# Shaping a minibinder against TsaE

A phenylalanine on a target helix, flanked by a nearby methionine, leucines and glutamates, gives this site its character: a greasy patch with charged edges. The target is the tRNA threonylcarbamoyladenosine biosynthesis protein TsaE from Candidatus Saccharibacteria, or possibly one domain of it.

Target sequence: MILRTEQEMVGFGEELARTLKAPEVIELTGDVGVGKTTITKGIAKGLGVADEVTSPSFTLSKQYNFPDGKLVHYDFYRLQEVGIMSEDLMENVEDEKTITVIEWADSVKDLLPEGHKRFLIKLLDDGTREVTSL

Starting 78-residue minibinder: MDEELYKLLDKLAAKDPDAGRPGRLREAFERVEAGTPTDDDLQYMRRLVERYENDRDAILQVAAMRFALRNYERRRNQ

Predicted complex (target, then binder):
């Protein structure tokens, strides 16, 4: 899927959210600044999250309520050791009302459910983004 | 240009009982994105969205079709 603007990235994330059903684990893969958090904002909007979604940064995760459940947004860019986060992550990926979005999942891949959904975001030469399934 | 998505759309259409000719869905999607869909293109894409909206192997394809239809409808209402 080729997306030309930040507005299109958010809009696509909104439509992606309408295809999701808790419990769901989504891995977003791509380089720094490619738009992983921008798609996550779209997903949050499509689920009905009222609060502003921002990168978790130092906290490694943030949780957001919506009418039918919760969105948990992980960013493991700074994670050096999974230990403390393993129980929190495993609890959330199994929870019947939780949609989990994970950026930089390499360090936690072994903790994720089999067949979790993986999307790759690439920056193309013309400045557009391509979203594909892995 | 969107070759990976088009391969996925072709595969989804091939397993649908109303598949028709090869490339029907890909061509319909292209026309929707270009703003030149036929009524048959719109009806066909909307039917596939509804039929496959709960298919866990079609998440990207359904989201892409919904997004393309949404953009077409919004442009037409401006």
């Amino acid at each position: 899927m080729i997306l030309r603007t930040e507005q299109e990235m958010v809009g696509f994330g909104e439509e992606l959210a309408r295809t999701l059903k808790a419990p769901e684990v989504i891995e977003l893969t791509g380089d720094v600044g490619v738009g992983k958090t921008t798609i996550t904002k779209g997903i949050a909007k499509g689920l009905g999250v009222a609060d502003e979604v921002t990168s978790p940064s130092f906290t490694l995760s943030k949780q957001y309520n919506f009418p039918d459940g919760k969105l948990v947004h992980y960013d493991f860019y700074r994670l050096q050791e999974v230990g403390i986060m393993s129980e929190d992550l495993m609890e959330n990926v199994e929870d019947e009302k939780t949609i989990t979005v994970i950026e930089w999942a390499d360090s936690v891949k072994d903790l994720l459910p089999e067949g979790h959904k993986r999307f790759l975001i690439k920056l193309l030469d013309d400045g557009t983004r391509e979203v594909t399934s892995l | 240009m969107d070759e990976e998505l088009y391969k996925l759309l072709d595969k989804l259409a091939a397993k649908d009982p109303d598949a028709g000719r090869p490339g029907r869905l890909r061509e319909a999607f292209e026309r929707v994105e270009a703003g030149t869909p036929t009524d048959d293109d719109l009806q066909y894409m909307r039917r596939l969205v509804e039929r496959y909206e709960n298919d866990r192997d079609a998440i990207l394809q359904v989201a892409a079709m919904r997004f393309a239809l949404r953009n077409y409808e919004r442009r037409r209402n401006q």

All structures and binding outcomes here are computer predictions, not measurements.

That phenylalanine is target Phe12, which the starting binder meets with Leu60, Ala63 and Phe67 of helix 4. Each design is compared with the incumbent, the best so far.

## Design 1: R56H + V62I

What follows from a histidine in the binder's loop and an isoleucine in helix 4?

Prediction: R56H + V62I is predicted to be harmless, with about the same binding, and the incumbent stays. Arg56 forms a salt bridge with target Glu24 and a hydrogen bond to the target's Thr19 backbone. His56 gives these up but hydrogen-bonds to Glu24 and rests against it and target Lys117, perhaps compensating. Ile62 touches Thr19 as valine does.

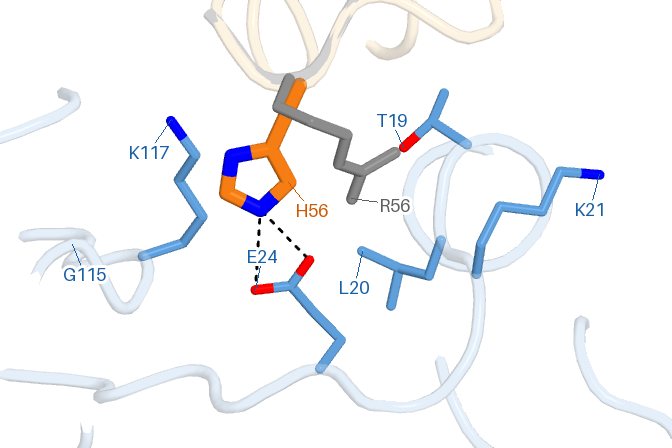
R56H beside target Thr19, Glu24 and Lys117, with the old side chain gray, the new one orange and target residues blue. In every panel, a dashed line is a polar contact in that particular model; some don't hold up in repeat predictions, and the text doesn't count them.

## Design 2: M1G + E4Q

How does the binder fare with glycine first and glutamine in helix 1?

Prediction: M1G + E4Q brings a predicted gain and becomes the incumbent. Gln4 keeps the contact with target Thr132 and adds Ser133, hydrogen-bonding to its backbone. Gly1 grazes the target, where methionine has no lasting contact, and binder Asp2 no longer sits near target Glu130. The new bond or reduced repulsion could be responsible.

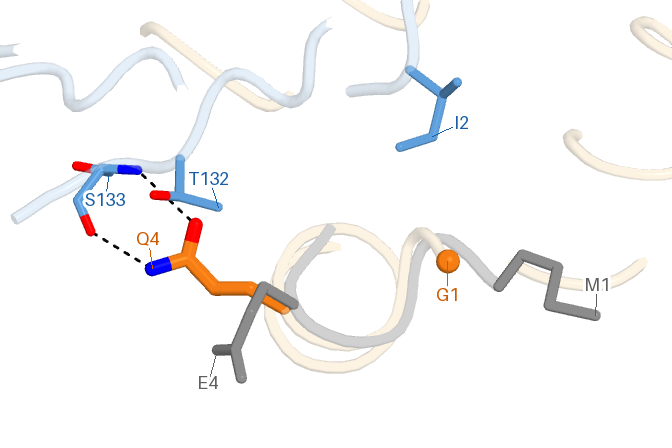
E4Q and M1G with target Ile2, Thr132 and Ser133.

## Design 3: Q4L + A64I + F67M

What do these nonpolar replacements in helices 1 and 4 do?

Prediction: Q4L + A64I + F67M causes a large predicted loss, leaving no reliable binding pose. Leucine cannot make Gln4's side-chain hydrogen bond, and isoleucine adds bulk near target Met1 and Phe12. Methionine replaces the Phe67 ring, which spans target Met1, Leu3, Glu8, Gly11, Phe12 and Glu15. Any of these could contribute.

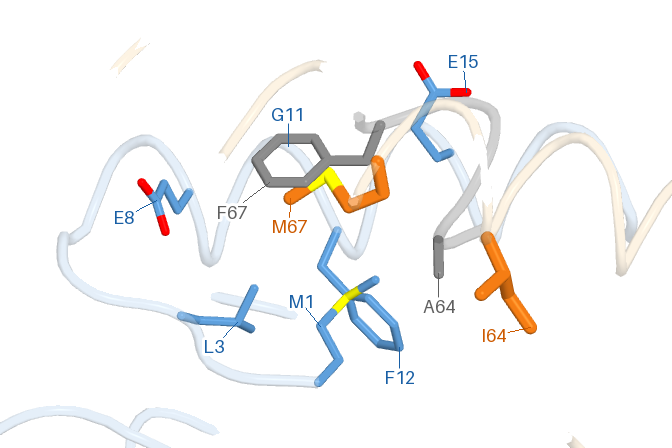
F67M and A64I with target Met1, Leu3 and Phe12.

## Design 4: E53V + A63L + R66V

What if two charged residues become valine and an alanine grows?

Prediction: With E53V + A63L + R66V, predicted affinity falls sharply, and the binder's placement is uncertain. In the incumbent, Ala63 nestles against target Phe12 and Leu16, where leucine may not fit. Valine probably cannot match Arg66's reach along target Glu15 and Arg18. Binder loop residue Glu53 only brushes target Thr19.

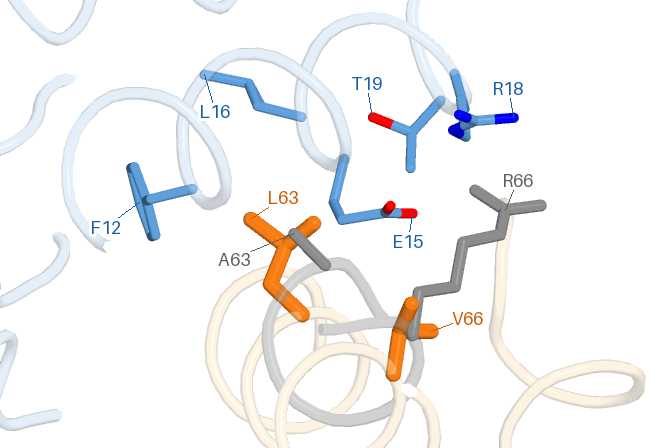
A63L and R66V with target Phe12, Glu15, Leu16 and Arg18.

## Design 5: L5I + L60I + R75L

Does it matter if two leucines become isoleucine and Arg75 becomes leucine?

Prediction: The modelled interface deteriorates greatly with L5I + L60I + R75L. Ile60 keeps target Phe119 and Ser133 but loses Phe12 and Thr132. Ile5 scarcely reaches target Met1, and binder Asp2 loses its hydrogen bonds to the backbone of target Met1 and Ile2. Position 75 makes no stable contact either way. Branching nearer the backbone may spoil the fit.

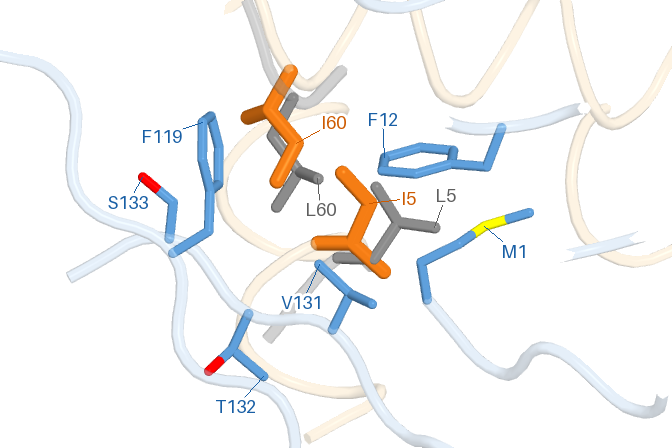
L60I and L5I with target Met1, Phe12 and Phe119.

## Design 6: F29Y + A64L + R70F

How do a hydroxyl in helix 2 and greasier residues in helix 4 affect binding?

Prediction: F29Y + A64L + R70F is predicted to be very harmful, and no dependable pose emerges. Phenylalanine cannot reproduce Arg70's salt bridges with target Glu14 and Glu15. Binder Phe29 and Ala64 both skim target Met1, so larger replacements might also crowd it.

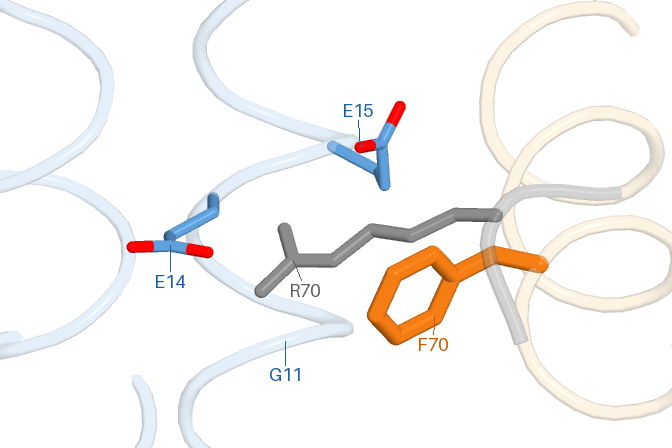
R70F with target Gly11, Glu14 and Glu15.

## Design 7: Q4Y + F29L + F67T

What happens when helix 1 acquires a ring and helices 2 and 4 each shed one?

Prediction: For Q4Y + F29L + F67T, predicted binding is far weaker, with no trustworthy pose to inspect. Small, polar threonine seems unable to cover Phe67's patch around target Gly11 and Phe12, though replacing binder Gln4 and Phe29 may matter too.

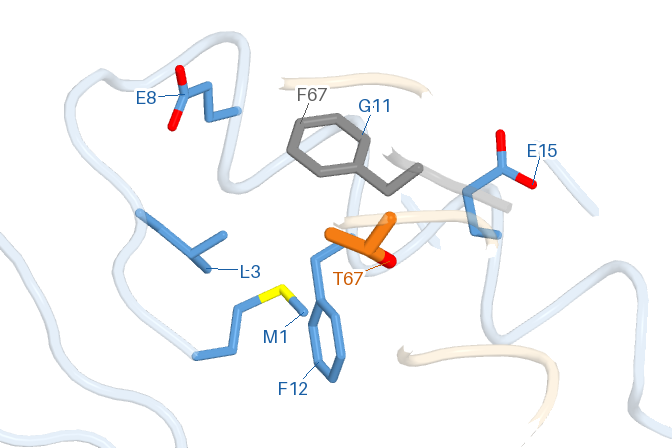
F67T with target Met1, Gly11, Phe12 and Glu15.

## Design 8: F29M + R66K

What comes of swapping one hydrophobic residue and one positive residue for others of their kind?

Prediction: F29M + R66K gives a large predicted loss and an unresolved pose. Arg66 lies along target Glu15 and Arg18 and hydrogen-bonds to the latter's backbone, which lysine may fail to imitate despite its charge. Phe29 hardly meets the target but might support the binder's fold, so the cause remains open.

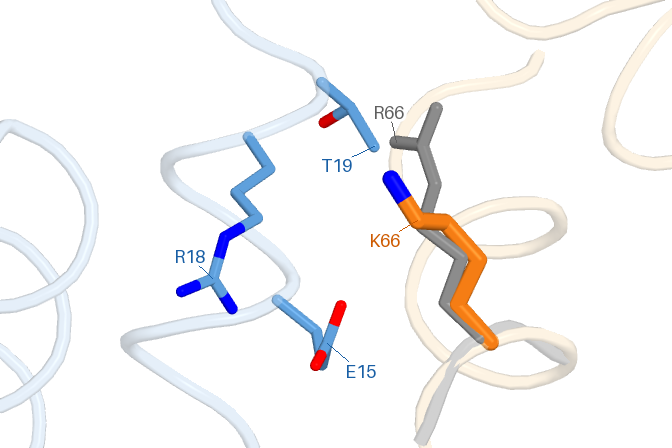
R66K with target Glu15, Arg18 and Thr19.

## Design 9: I59M + L60F

How does helix 4 fare with neighbouring methionine and phenylalanine?

Prediction: The modelled interface improves with I59M + L60F, the new incumbent. Phe60 retains leucine's contacts with target Phe12, Phe119, Thr132 and Ser133, adding Met1 and Val131. Met59 extends beyond target Lys117 to Leu16, Thr19 and Leu20. Fuller coverage of nonpolar surface is a plausible reason, although binder Arg70 loses its packing against target Glu15.

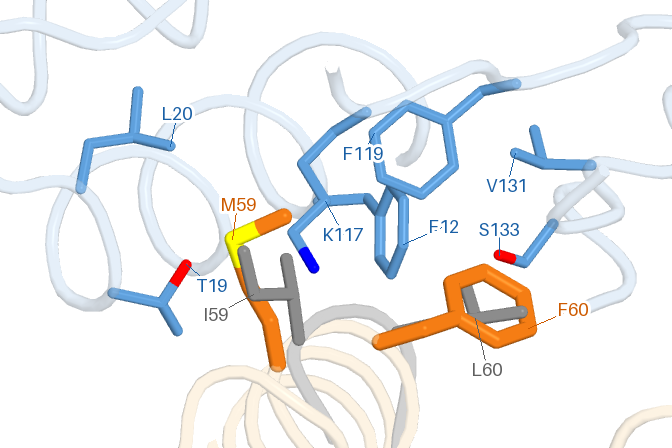
L60F and I59M with target Phe12, Leu20, Lys117 and Phe119.

## Design 10: E53Q + M59I + R75A

What if isoleucine returns at 59 while two charges are removed?

Prediction: Predicted affinity rises with E53Q + M59I + R75A, and all three are carried forward. Ile59 loses target Leu16 but keeps Thr19, Leu20 and Lys117. Gln53 lightly brushes Thr19, and position 75 still has no lasting contact. Binder Arg66 gains a salt bridge to target Glu15, and binder Arg70 leans on that glutamate again. These indirect shifts may explain more than the changed residues' own contacts.

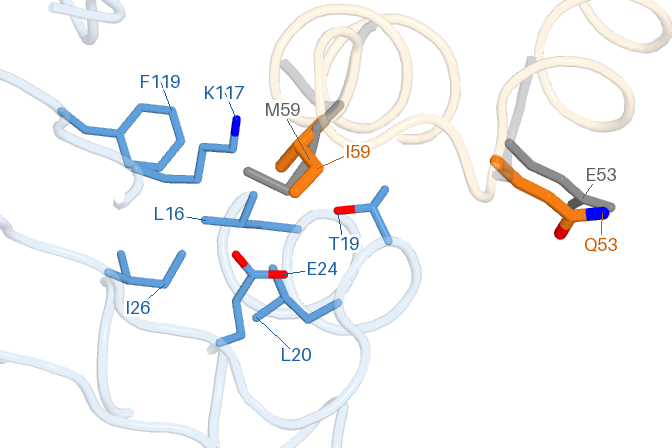
M59I and E53Q with target Leu16, Thr19, Leu20 and Lys117.

## Design 11: Q4T + I59D

What results from threonine in helix 1 and an aspartate facing target Lys117?

Prediction: Q4T + I59D makes predicted binding weaker. Asp59 forms a salt bridge with Lys117 but loses target Leu20, while Thr4 loses the bond to target Ser133. Binder Asp2 trades its backbone bonds for contacts with target Leu120, Lys122 and Thr132. The new charge pairs apparently do not repay what is lost.

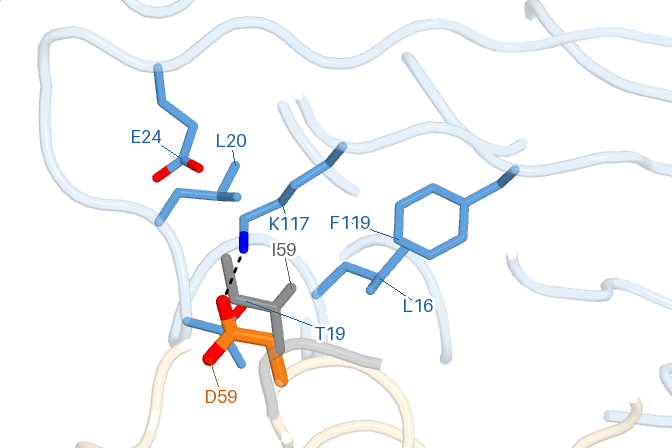
I59D with target Thr19, Leu20 and Lys117.

## Design 12: R56M + F60Q

How do a nonpolar loop residue and a polar helix residue work together?

Prediction: Predicted affinity falls steeply for R56M + F60Q, which cannot be placed with confidence. Methionine cannot form Arg56's salt bridge with target Glu24. Glutamine probably suits the aromatic surface of target Phe12 and Phe119 poorly, since burying an amide calls for hydrogen-bond partners.

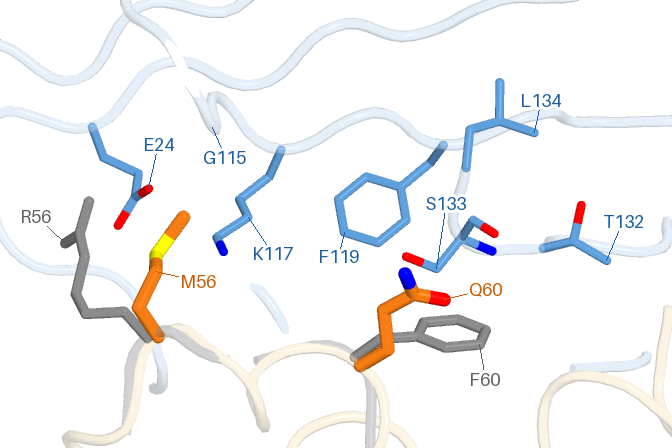
F60Q and R56M laid onto the incumbent's pose, with target Glu24, Lys117 and Phe119.

## Design 13: F29L + R70E

What does reversing a helix 4 charge do alongside leucine in helix 2?

Prediction: F29L + R70E is predicted to be strongly harmful. Neither new residue holds a target contact: Phe29's packing against target Met1 disappears, as do Arg70's salt bridges. Repulsion from target Glu14 and Glu15 is a likely contributor. Binder Asp2 also loses its bonds to the target backbone.

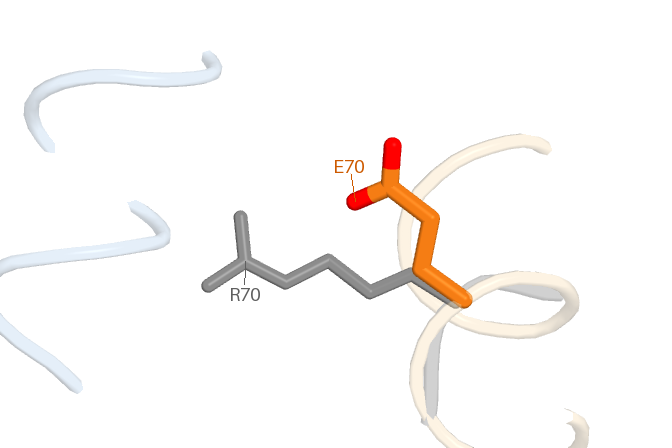
R70E with the old binder laid onto the new pose and no target residues drawn.

## Design 14: D2A + F67Q

What is the effect of alanine near the binder's N-terminus and glutamine in helix 4?

Prediction: A large predicted loss follows D2A + F67Q, with no credible pose. Alanine lacks the carboxylate that bonds to the backbone of target Met1 and Ile2, and glutamine substitutes a polar group for Phe67's broad ring. Their effects cannot be separated.

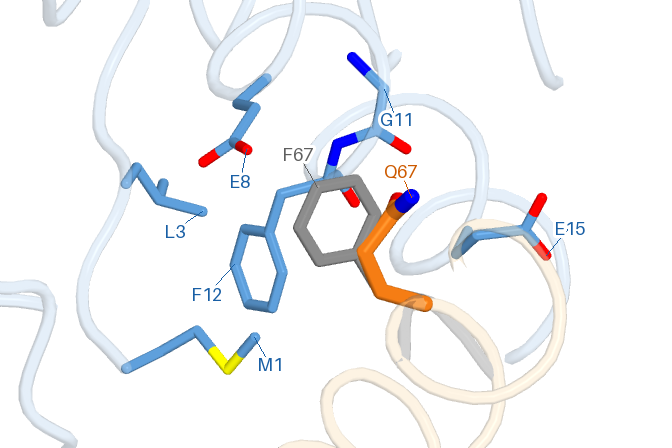
F67Q laid onto the incumbent's pose, with target Met1, Leu3 and Phe12.

## Design 15: R56G + A63E + N71H

How does a loop glycine combine with glutamate and histidine in helix 4?

Prediction: Predicted binding is much weaker for R56G + A63E + N71H, and its pose is undetermined. Glu63 would presumably push a charge against nonpolar target Phe12 and Leu16. Glycine removes the salt bridge to target Glu24 and may loosen the loop. The original Asn71 only grazes target Glu8.

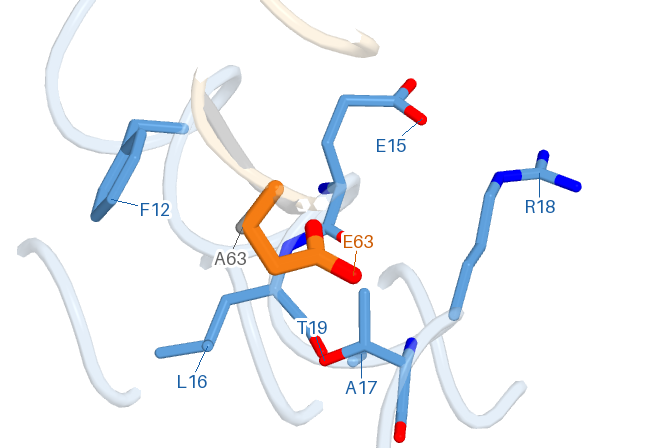
A63E laid onto the incumbent's pose, with target Phe12, Glu15 and Leu16.

## Design 16: V62A + F67L

What if two helix 4 residues shrink but stay nonpolar?

Prediction: With V62A + F67L, the modelled interface deteriorates severely. Leu67 keeps target Met1, Gly11, Phe12 and Glu15 but misses Leu3 and Glu8. Ala62 hardly reaches target Thr19, and binder Ile59 shifts from target Leu20 to Leu16. Size and shape appear to matter beyond greasiness alone.

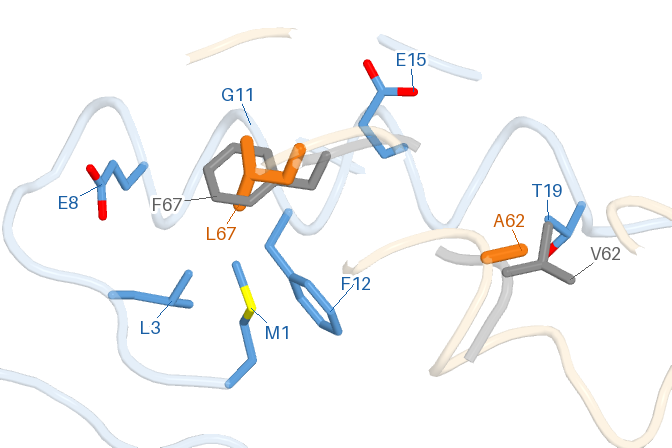
F67L and V62A with target Leu3, Glu8, Phe12 and Thr19.

## Design 17: F60L + F67Y

What follows when leucine returns at 60 and the ring at 67 takes a hydroxyl?

Prediction: F60L + F67Y produces a predicted loss, so the incumbent stays. Tyr67 touches the same residues as phenylalanine, whereas Leu60 loses target Met1, Phe12 and Val131. Binder Phe29 also leaves target Met1. The contacts point toward position 60, but a cost from the hydroxyl cannot be excluded.

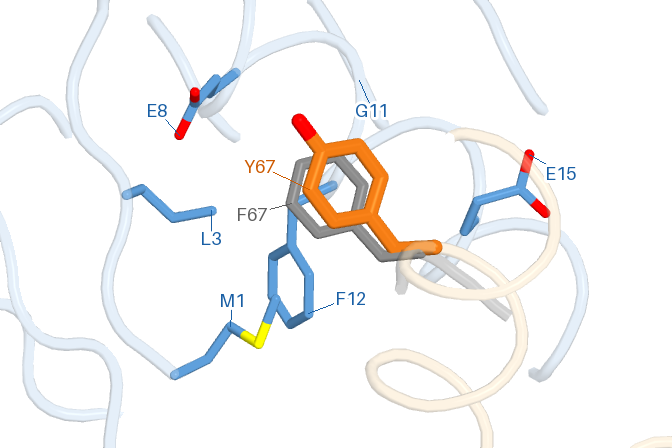
F67Y with target Met1, Leu3, Glu8 and Phe12.

## The resulting binder

Design 10 is the overall best, with a confidently modelled interface and far stronger predicted binding than the start. It carries M1G + E4Q + E53Q + L60F + R75A, position 59 having returned to isoleucine.

Final sequence: GDEQLYKLLDKLAAKDPDAGRPGRLREAFERVEAGTPTDDDLQYMRRLVERYQNDRDAIFQVAAMRFALRNYERARNQ

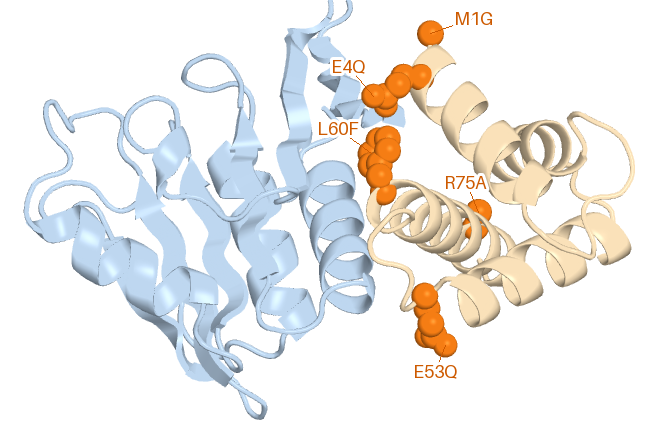
The whole final complex, with the target pale blue, the binder pale orange and side chains that differ from the start as orange spheres.

## What this target wants

The predictions favor a nonpolar face on binder helix 4, with phenylalanines at 60 and 67 and a small alanine at 63 gathered around target Phe12. Beside them, Ile59 and Val62 cover target Thr19; methionine at 59 and isoleucine at 62 also appear tolerable.

At the rim, they favor arginines at 66 and 70 facing the target's acidic Glu14 and Glu15 patch, and arginine or histidine at 56 for target Glu24. Binder Asp2 and Gln4 supply hydrogen bonds to the backbone near both ends of the target chain, while binder Leu5 and Phe29 rest against target Met1.

Because every design combines changes, these preferences are inferences. The predictions argue against smaller or strongly polar residues at 60 and 67, bulk at 63 or 64, and negative charge at 59, 63 or 70. Even similar-looking replacements, such as isoleucine at 60 or lysine at 66, deserve caution.